# Nanobody design against a betaproteobacterial TPM domain-containing protein

The target is a TPM domain-containing protein from Betaproteobacteria, possibly a single domain of it.

Target sequence: MLQLWIRWLRHRWADDAVRQLPSGLSDRLAAHVRRGERTHSGEIRVSIESALPGSYLLQSAGMKTLVRQRAVDEFSRLRVWDTEYNNGVLIYLCLAERAIELVADRGIQHKVDDTYWAELIGTLGESLQAGRWETGLCTAIDAVSQTLQTHFPLASGQHNPNELSDTPSIR

Starting nanobody, numbered sequentially along the chain: QVQLQESGGGLVQAGGSLRLSCAASGSSISDLTVGWYRQAPGKQREFVAISFGSRTHYAGSVKGRFTISRDNAKNTVYLQMNSLEPEDTAVYYCNVIRNGENYWGQGTQVTVSA

The predicted pose of the binder on its target:
């Protein structure tokens, strides 16, 4: 009971958290995604939210479970699953919970172990805690791009076939 | 532009150790993602180790035997390789990621004899 009330207050007071993000962040993140897409056949999307939707906050599950559920729902909404080799990756941030989730599709999930993703998320979390938002996100995007290049390289003269937006979803 | 030069490779007996170095120039490697990859003859380049700032990750085949580290003051990345096995024989490549670009060294040969 107390945890549900605390989470509700935290999310209500985080409504404008995305307004504190650096100007031009969206364009710079998109540039990092586009640069990587010249070298691999995968998809990288970023989703940043100030707070979870109220419908999530009414559920009795723990906050880690709810944030993970939201990240998976965002993966679906942004069509990150829509790749030829099941190699889409979503980086999701919930600012109210200071939470980071990474959702990797099944094609890339088999190419690295779970500790790789956990350590990438941990490094991103350290950068965000230090106030280095853009550096942390760009480093994470670049690392995911390198992983995709290693396992899903484009052949000479090939074009990345995805048509999804590279622009982060920021709400 | 980042330029990378690997060194420290050579011939070693199984069970032995080597320390690879990768000197970077053209940019500081502070706060950059750095890593090591290897390629055996006739095989695709494979992941060995990566450093994300303060955190590290290793391929399962080398975990516990290899250690990636860096010295930001010398702008250098290291790979300490212990308990070497013949299957570790490969050309080892240093990797740095800067501004969405991957930079690679020319490689250093490591040969582990039975």
């Amino acid at each position: 009971m107390l945890q549900l009330w605390i989470r509700w207050l935290r999310h209500r007071w985080a409504d404008d958290a995305v307004r504190q993000l650096p100007s031009g962040l969206s364009d710079r993140l998109a540039a990092h995604v586009r640069r990587g897409e010249r070298t691999h056949s995968g998809e990288i999307r970023v989703s940043i939210e100030s707070a979870l939707p109220g419908s999530y906050l009414l559920q009795s599950a723990g906050m880690k479970t709810l944030v993970r559920q939201r990240a998976v729902d965002e993966f679906s909404r942004l069509r990150v699953w829509d790749t030829e080799y099941n190699n889409g990756v979503l980086i999701y941030l919930c600012l109210a919970e200071r939470a980071i989730e990474l959702v990797a599709d099944r094609g890339i999930q088999h190419k690295v172990d779970d500790t790789y993703w956990a350590e990438l998320i941990g490094t991103l979390g350290e950068s965000l805690q230090a106030g280095r938002w853009e550096t942390g996100l760009c480093t994470a995007i670049d690392a995911v791009s390198q992983t995709l290049q290693t396992h899903f390289p484009l052949a000479s003269g090939q074009h990345n076939p995805n048509e999804l937006s590279d622009t982060p979803s920021i709400r | 532009q980042v330029q990378l030069q690997e060194s420290g490779g050579g011939l070693v007996q199984a069970g032995g150790s080597l320390r690879l170095s990768c000197a970077a120039s053209g940019s500081s490697i502070s706060d950059l993602t750095v890593g090591w990859y290897r390629q055996a003859p006739g095989k695709q380049r494979e992941f060995v180790a990566i450093s994300f700032g303060s955190r590290t990750h290793y391929a399962g085949s080398v975990k516990g035997r290899f250690t990636i580290s860096r010295d930001n003051a010398k702008n250098t990345v290291y790979l300490q390789m212990n308990s070497l096995e013949p299957e570790d024989t490969a050309v080892y490549y240093c990797n740095v990621i800067r501004n969405g670009e991957n930079y690679w060294g020319q490689g250093t040969q490591v040969t582990v004899s039975a």

Every structure and outcome here is a computed prediction, and none is a laboratory measurement.

Design 1. The starting nanobody takes two swaps, Thr56 to Ser in CDR2 and Ile97 to Phe in CDR3. Thr56 only grazes the target's Glu119, while Ile97 packs against its Asp142 and Gln146. The design ranks worse, and the starting sequence remains the running best. No reliable pose emerges, so neither swap can be singled out as the cause.

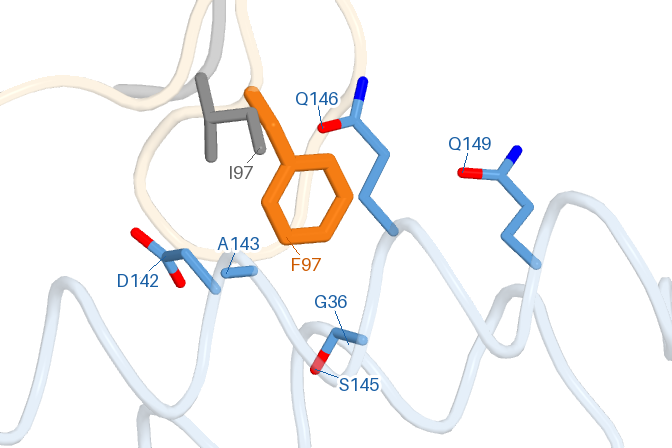
Ile97 to Phe near the target's Asp142, Ser145, Gln146 and Gln149, with the old side chain in gray, the new one in orange and target residues in blue. Dashes in these pictures mark polar contacts in a single prediction; the text goes by what most predictions agree on, which may be fewer bonds.

Design 2. Ser54 to Phe in CDR2 is paired with Asn95 to Asp in CDR3. Ser54 hydrogen-bonds to the target's Glu126, and Asn95 lies just within reach of its Gln146. Predicted binding is reduced, and the nanobody cannot be placed with confidence. A phenyl ring cannot replace the serine's hydrogen bond, which may matter, though the new charge at 95 could also contribute.

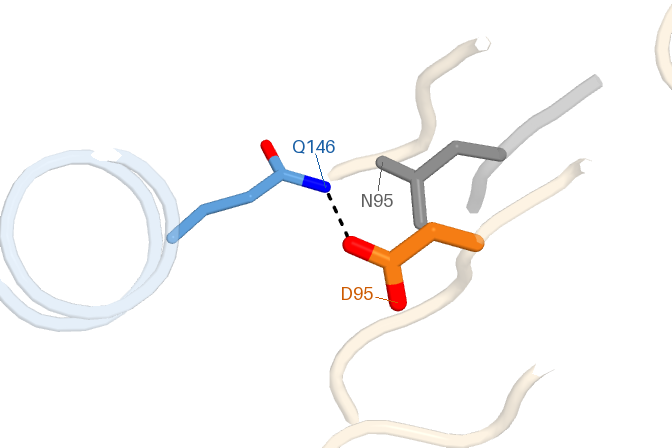
Asn95 to Asp beside the target's Gln146.

Design 3. Both swaps fall in CDR3: Ile97 to Trp and Gly100 to Ile. Ile97 rests on the target's Asp142 and Gln146, and the backbone of Gly100 hydrogen-bonds to that same aspartate. This pair ranks worse and gives no dependable pose. Both swaps add bulk, so crowding of the loop is one possible reason.

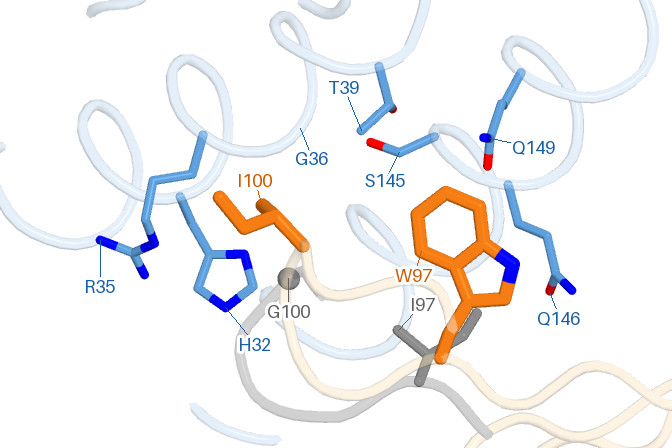
Gly100 to Ile and Ile97 to Trp near the target's His32, Arg35, Ser145 and Gln146.

Design 4. Ile97 to Arg is the only swap, at the position that packs against the target's Asp142 and Gln146. Predicted binding is reduced, leaving the starting sequence as the running best. The pose is uncertain. Although an aspartate is nearby, a long, charged side chain may be a poor substitute for nonpolar packing here.

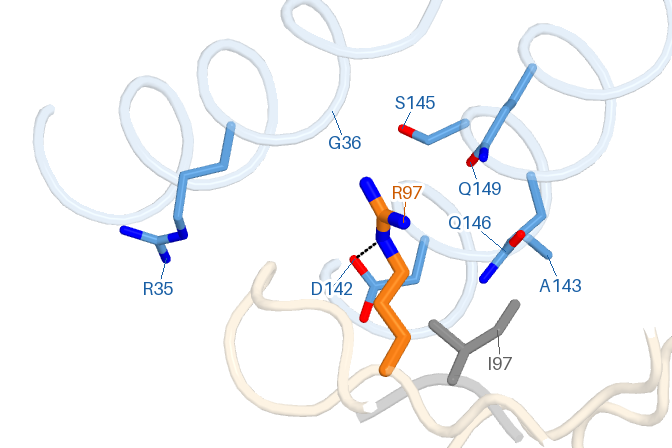
Ile97 to Arg near the target's Arg35, Asp142, Ser145 and Gln146.

Design 5. Thr33 to Asn in CDR1 comes with Arg55 to His in CDR2. Thr33 makes only faint contact with the target's Thr139. Arg55 lies along its Glu119, Gly122 and Thr123 and forms a salt bridge with Glu126. The design ranks far better and becomes the running best. Asn33 hydrogen-bonds to the backbone of Thr139, while His55 packs on Gly122 and Thr123 and hydrogen-bonds to Glu126. Elsewhere, the nanobody gains a backbone hydrogen bond between its Asn95 and the target's Gln146, plus packing against the target's Ser145 and Thr39. Its framework Tyr37 loses contact with Gln146, and its His57 loses a hydrogen bond to the target's Asp113. The longer reach of asparagine and the compact histidine ring may both help, but their effects cannot be separated.

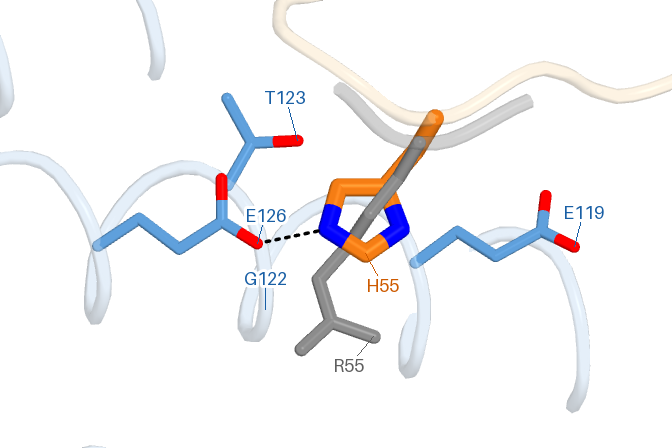
Arg55 to His beside the target's Glu119, Gly122, Thr123 and Glu126.

Design 6. CDR2 receives Phe52 to Asn and His57 to Arg. Phe52 packs against the target's Tyr116, Glu119, Leu120 and Thr123, with a backbone hydrogen bond to Thr123, and His57 rests on Tyr116. Against the new running best, predicted binding is reduced. Arg57 still packs on Tyr116, but Asn52 keeps only a glancing contact with it. A small polar side chain probably cannot cover this partly hydrophobic patch.

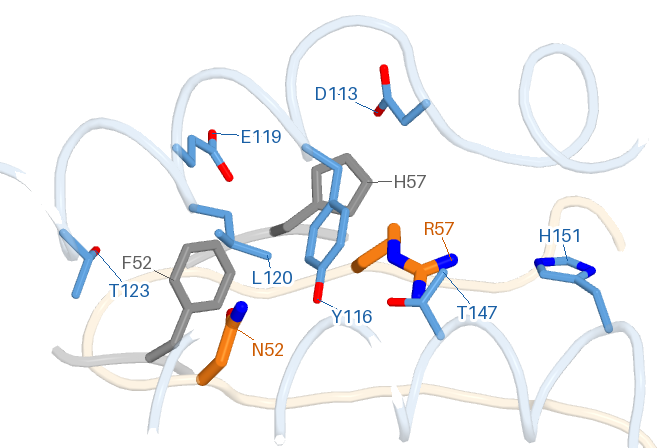
His57 to Arg and Phe52 to Asn near the target's Asp113, Tyr116, Leu120 and Thr123.

Design 7. The single swap is Asn99 to Asp in CDR3, where the asparagine has a backbone hydrogen bond with the target's Arg35. It ranks worse and is dropped. Asp99 keeps that bond, so the contacts do not explain the result. The added negative charge may sit poorly near the target's Asp142.

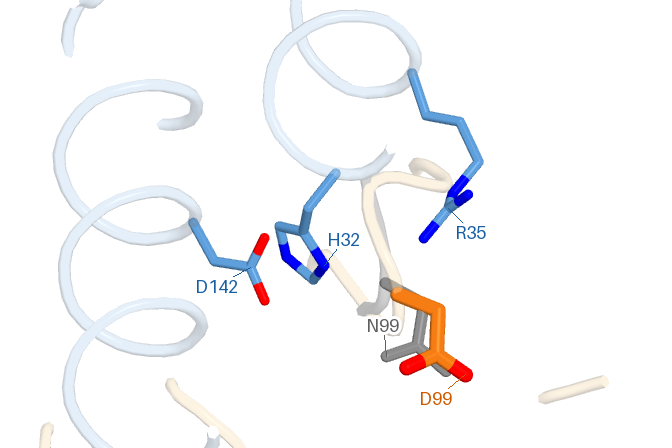
Asn99 to Asp near the target's His32, Arg35 and Asp142.

Design 8. Gly100 to Leu puts a side chain on the CDR3 residue whose backbone hydrogen-bonds to the target's Asp142. Predicted binding is greatly reduced, and no trustworthy pose remains. The loop may need glycine's backbone freedom or lack room for a large side chain, either of which would also fit the isoleucine in design 3.

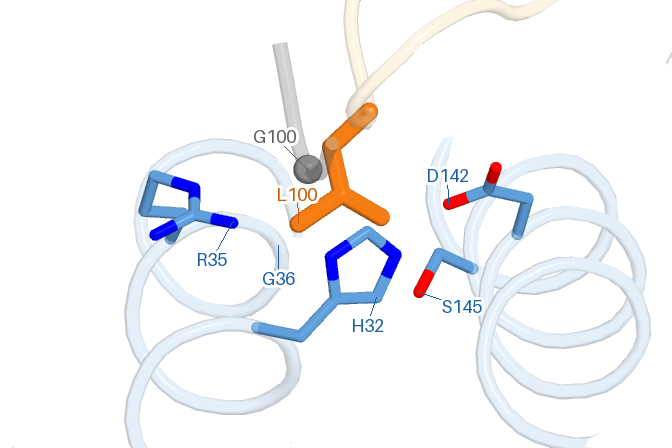
Gly100 to Leu near the target's His32, Arg35, Asp142 and Ser145.

Design 9. Ile50 to Lys in CDR2 accompanies Asn99 to His. Ile50 brushes the target's Tyr116 and Gln146, and Asn99 makes its backbone hydrogen bond with Arg35. The combination ranks far worse. Without a reliable pose, the cause could be a charge at a nonpolar position, a bulkier residue in CDR3, or both.

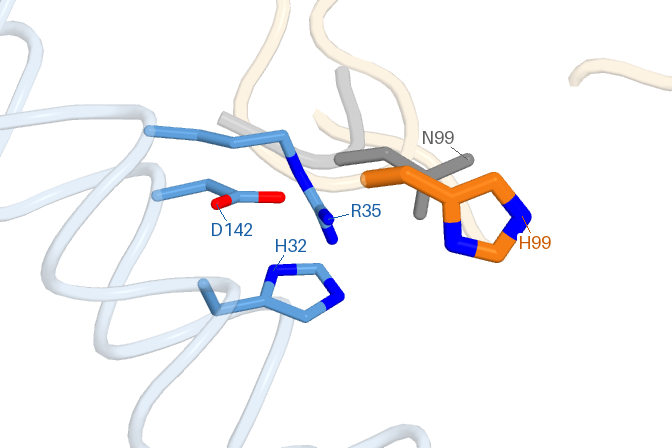
Asn99 to His near the target's His32, Arg35 and Asp142.

Design 10. The swaps are Phe52 to Tyr and, in CDR3, Glu101 to Thr. Phe52 covers the target's patch around Tyr116 and Leu120, and Glu101 forms a salt bridge with its Arg38. The result is a large reduction in predicted binding, with no settled pose. Threonine cannot make the salt bridge, and the tyrosine hydroxyl may be hard to bury, so either could be responsible.

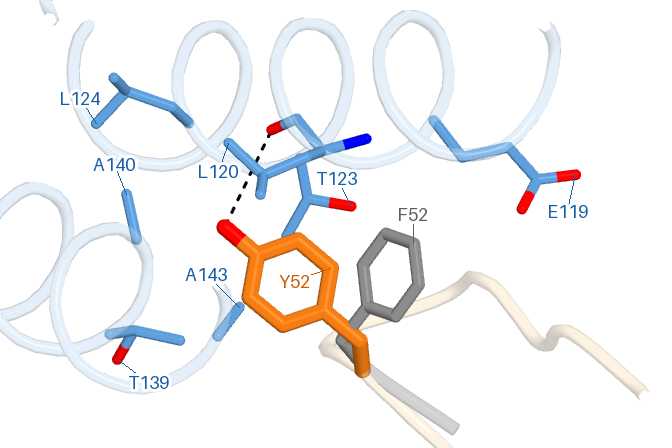
Phe52 to Tyr near the target's Leu120, Thr123, Leu124 and Ala143.

Design 11. Phe52 to Leu is combined with Ile97 to Phe. In the running best, still design 5, Phe52 packs on the target's Tyr116, Glu119, Leu120 and Thr123, and Ile97 on its Thr39, Asp142, Ser145 and Gln146. Predicted binding is improved, and both swaps are carried forward. Leu52 keeps the packing on Tyr116, Glu119 and Leu120 and the backbone hydrogen bond to Thr123. Phe97 gives up Thr39 but reaches Gln149. The nanobody's Asp31 now engages the target's Thr135 and Thr139, and its Asn99 bonds to the target's His32, while earlier backbone hydrogen bonds at nanobody positions 95, 99 and 100 are lost. Leucine plausibly preserves the hydrophobic fit while the ring at 97 covers more of the target's helix.

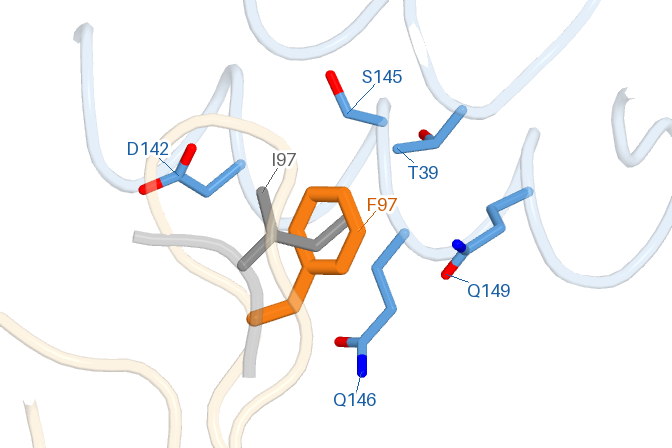
Ile97 to Phe near the target's Thr39, Asp142, Ser145, Gln146 and Gln149.

Design 12. Leu52 to Ala is made together with Asn95 to Val. Leu52 sits against the target's Tyr116, Glu119 and Leu120, and Asn95 hydrogen-bonds to its Gln146. This design ranks far worse than the running best and has no convincing pose. Alanine probably leaves a gap, and valine has no side-chain group for hydrogen bonding, so both losses may count.

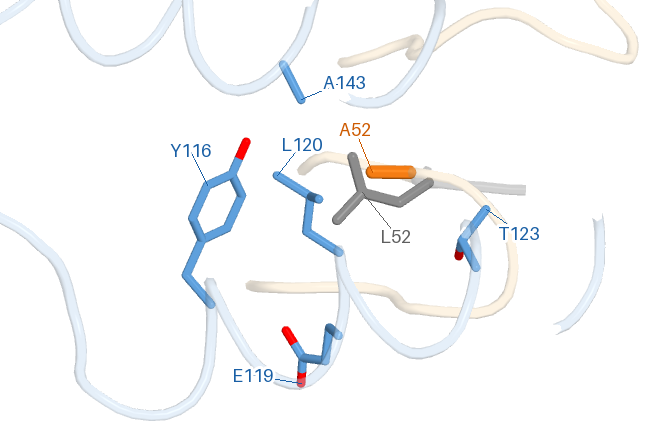
Leu52 to Ala, laid onto the earlier design's pose, near the target's Tyr116, Glu119, Leu120 and Thr123.

Design 13. Leu52 to Arg and His57 to Phe both alter CDR2. Leu52 occupies the target's Tyr116 and Leu120 patch, while His57 packs on its Asp113, Thr115, Tyr116 and Glu119 and hydrogen-bonds to Glu119. Predicted binding is sharply reduced. The pose shifts, with Arg52 lying against the target's Leu120, Thr139 and Ala143 and Phe57 touching only Tyr116. The nanobody's Asp31 and Asn33 lose their hold on Thr135 and Thr139. A long, charged residue at 52 may push CDR1 out of place, and phenylalanine cannot make the histidine's hydrogen bond.

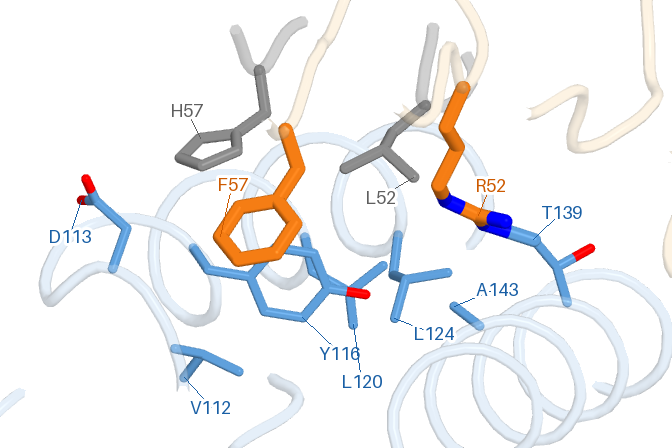
Leu52 to Arg and His57 to Phe near the target's Tyr116, Leu120, Thr139 and Ala143.

Design 14. Thr56 to Ser removes a methyl group from a residue that only skims the target's Glu119. The design ranks better and takes over as the running best. Ser56 is just as peripheral, and the nanobody's Asn99 loses a backbone hydrogen bond with the target's Asp142, so the contacts offer no explanation. Both swaps from design 1 are now present, which suggests that their effect depends on the rest of the sequence.

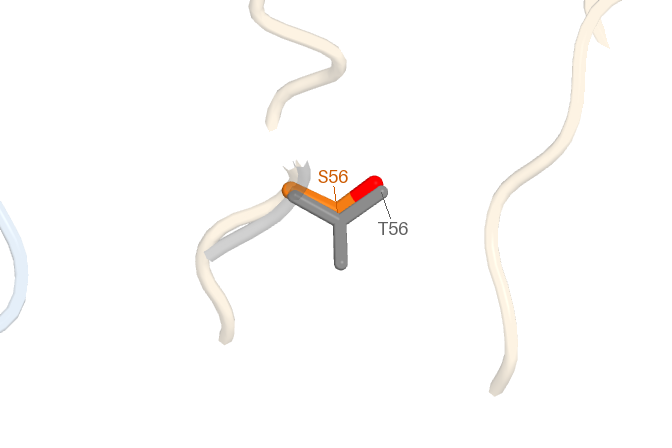
Thr56 to Ser, with no target residue close enough to be drawn.

Design 15. Ser54 to Gln is paired with Asn99 to Val. Ser54 hydrogen-bonds to the target's Glu126, and Asn99 bonds to its His32 and Arg35 while also packing on Arg35. The pair ranks far worse, and the complex cannot be modelled reliably. Glutamine may be too long for the serine's place, and valine lacks the polar amide of asparagine.

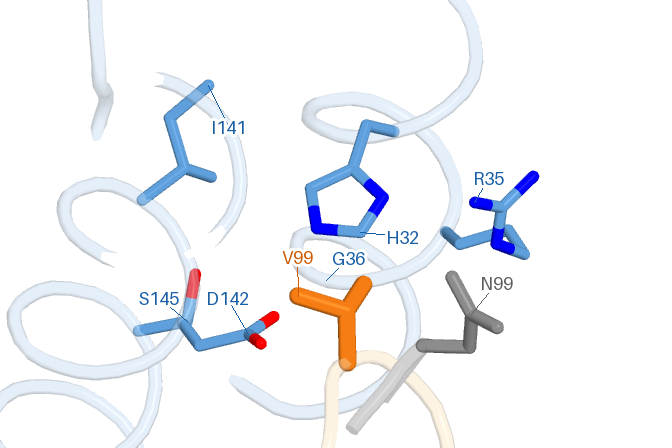
Asn99 to Val near the target's His32, Arg35 and Asp142.

Design 16. Phe97 to Ile restores the starting residue where the ring packs on the target's Asp142, Ser145, Gln146 and Gln149. Predicted binding is greatly reduced, and the swap is not kept. Ile97 retains the first three contacts but misses Gln149. The nanobody's Asn99 and Gly100 gain backbone hydrogen bonds to the target's Arg35 and His32, respectively. However, its Leu52 loses the target's Leu120, and its His55 loses Gly122 and a hydrogen bond to Thr123. This lone swap shows that Phe97 matters in this background, perhaps by seating the nanobody so that CDR2 also fits closely.

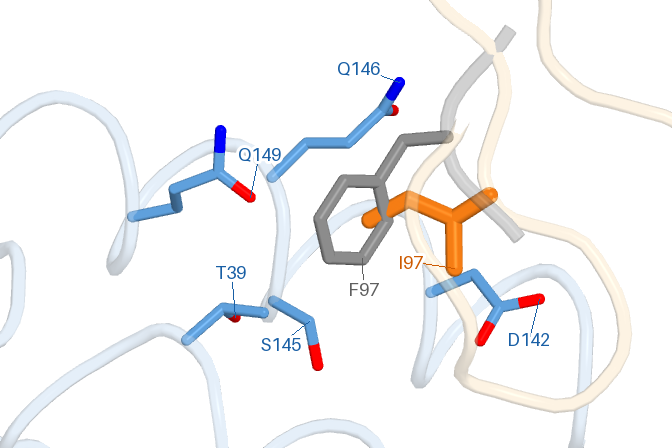
Phe97 to Ile near the target's Thr39, Asp142, Ser145, Gln146 and Gln149.

The best overall is design 14, which carries Thr33 to Asn, Phe52 to Leu, Arg55 to His, Thr56 to Ser and Ile97 to Phe. It ranks far better than the starting nanobody, and its interface is predicted with confidence.

Final sequence: QVQLQESGGGLVQAGGSLRLSCAASGSSISDLNVGWYRQAPGKQREFVAISLGSHSHYAGSVKGRFTISRDNAKNTVYLQMNSLEPEDTAVYYCNVFRNGENYWGQGTQVTVSA

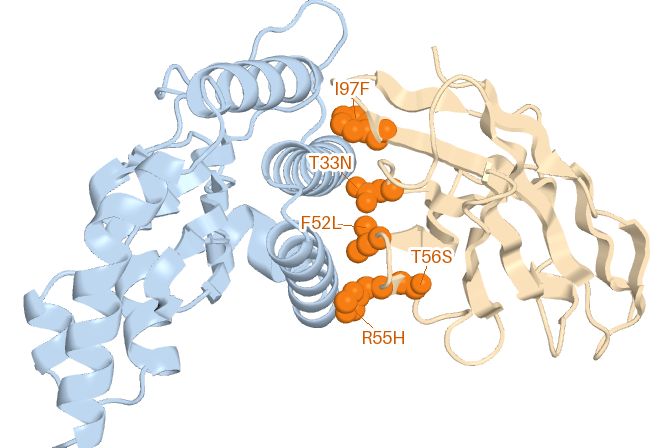
The whole final complex, with the target in pale blue, the nanobody in pale orange and side chains that differ from the start as orange spheres.

The predictions favor two packing anchors on this largely helical site. One is a hydrophobic residue at nanobody position 52, leucine in the best design, against the target's Tyr116, Glu119 and Leu120. The other is phenylalanine at 97, lying along the target's Asp142 to Gln149, although it is favored only alongside the other retained swaps.

Around these anchors, the predictions favor compact polar side chains. The nanobody's Asp31 and Asn33 meet the target's Thr139, and its Ser54, His55 and His57 hydrogen-bond to the target's Glu126, Thr123 and Glu119, respectively. Its asparagines at 95, 99 and 102 bond to the target's Gln146, His32 and Arg35, and Gln149, in that order. Serine is preferred to threonine at 56, for no visible reason.

Single swaps argue against arginine at 97 or a return to isoleucine there, aspartate at 99 and leucine in place of Gly100. On the weaker evidence of paired swaps, the predictions also disfavor tiny, polar or charged residues at 52, larger ones at 54, and nonpolar replacements for the hydrogen-bonding residues at 57, 95 and 99.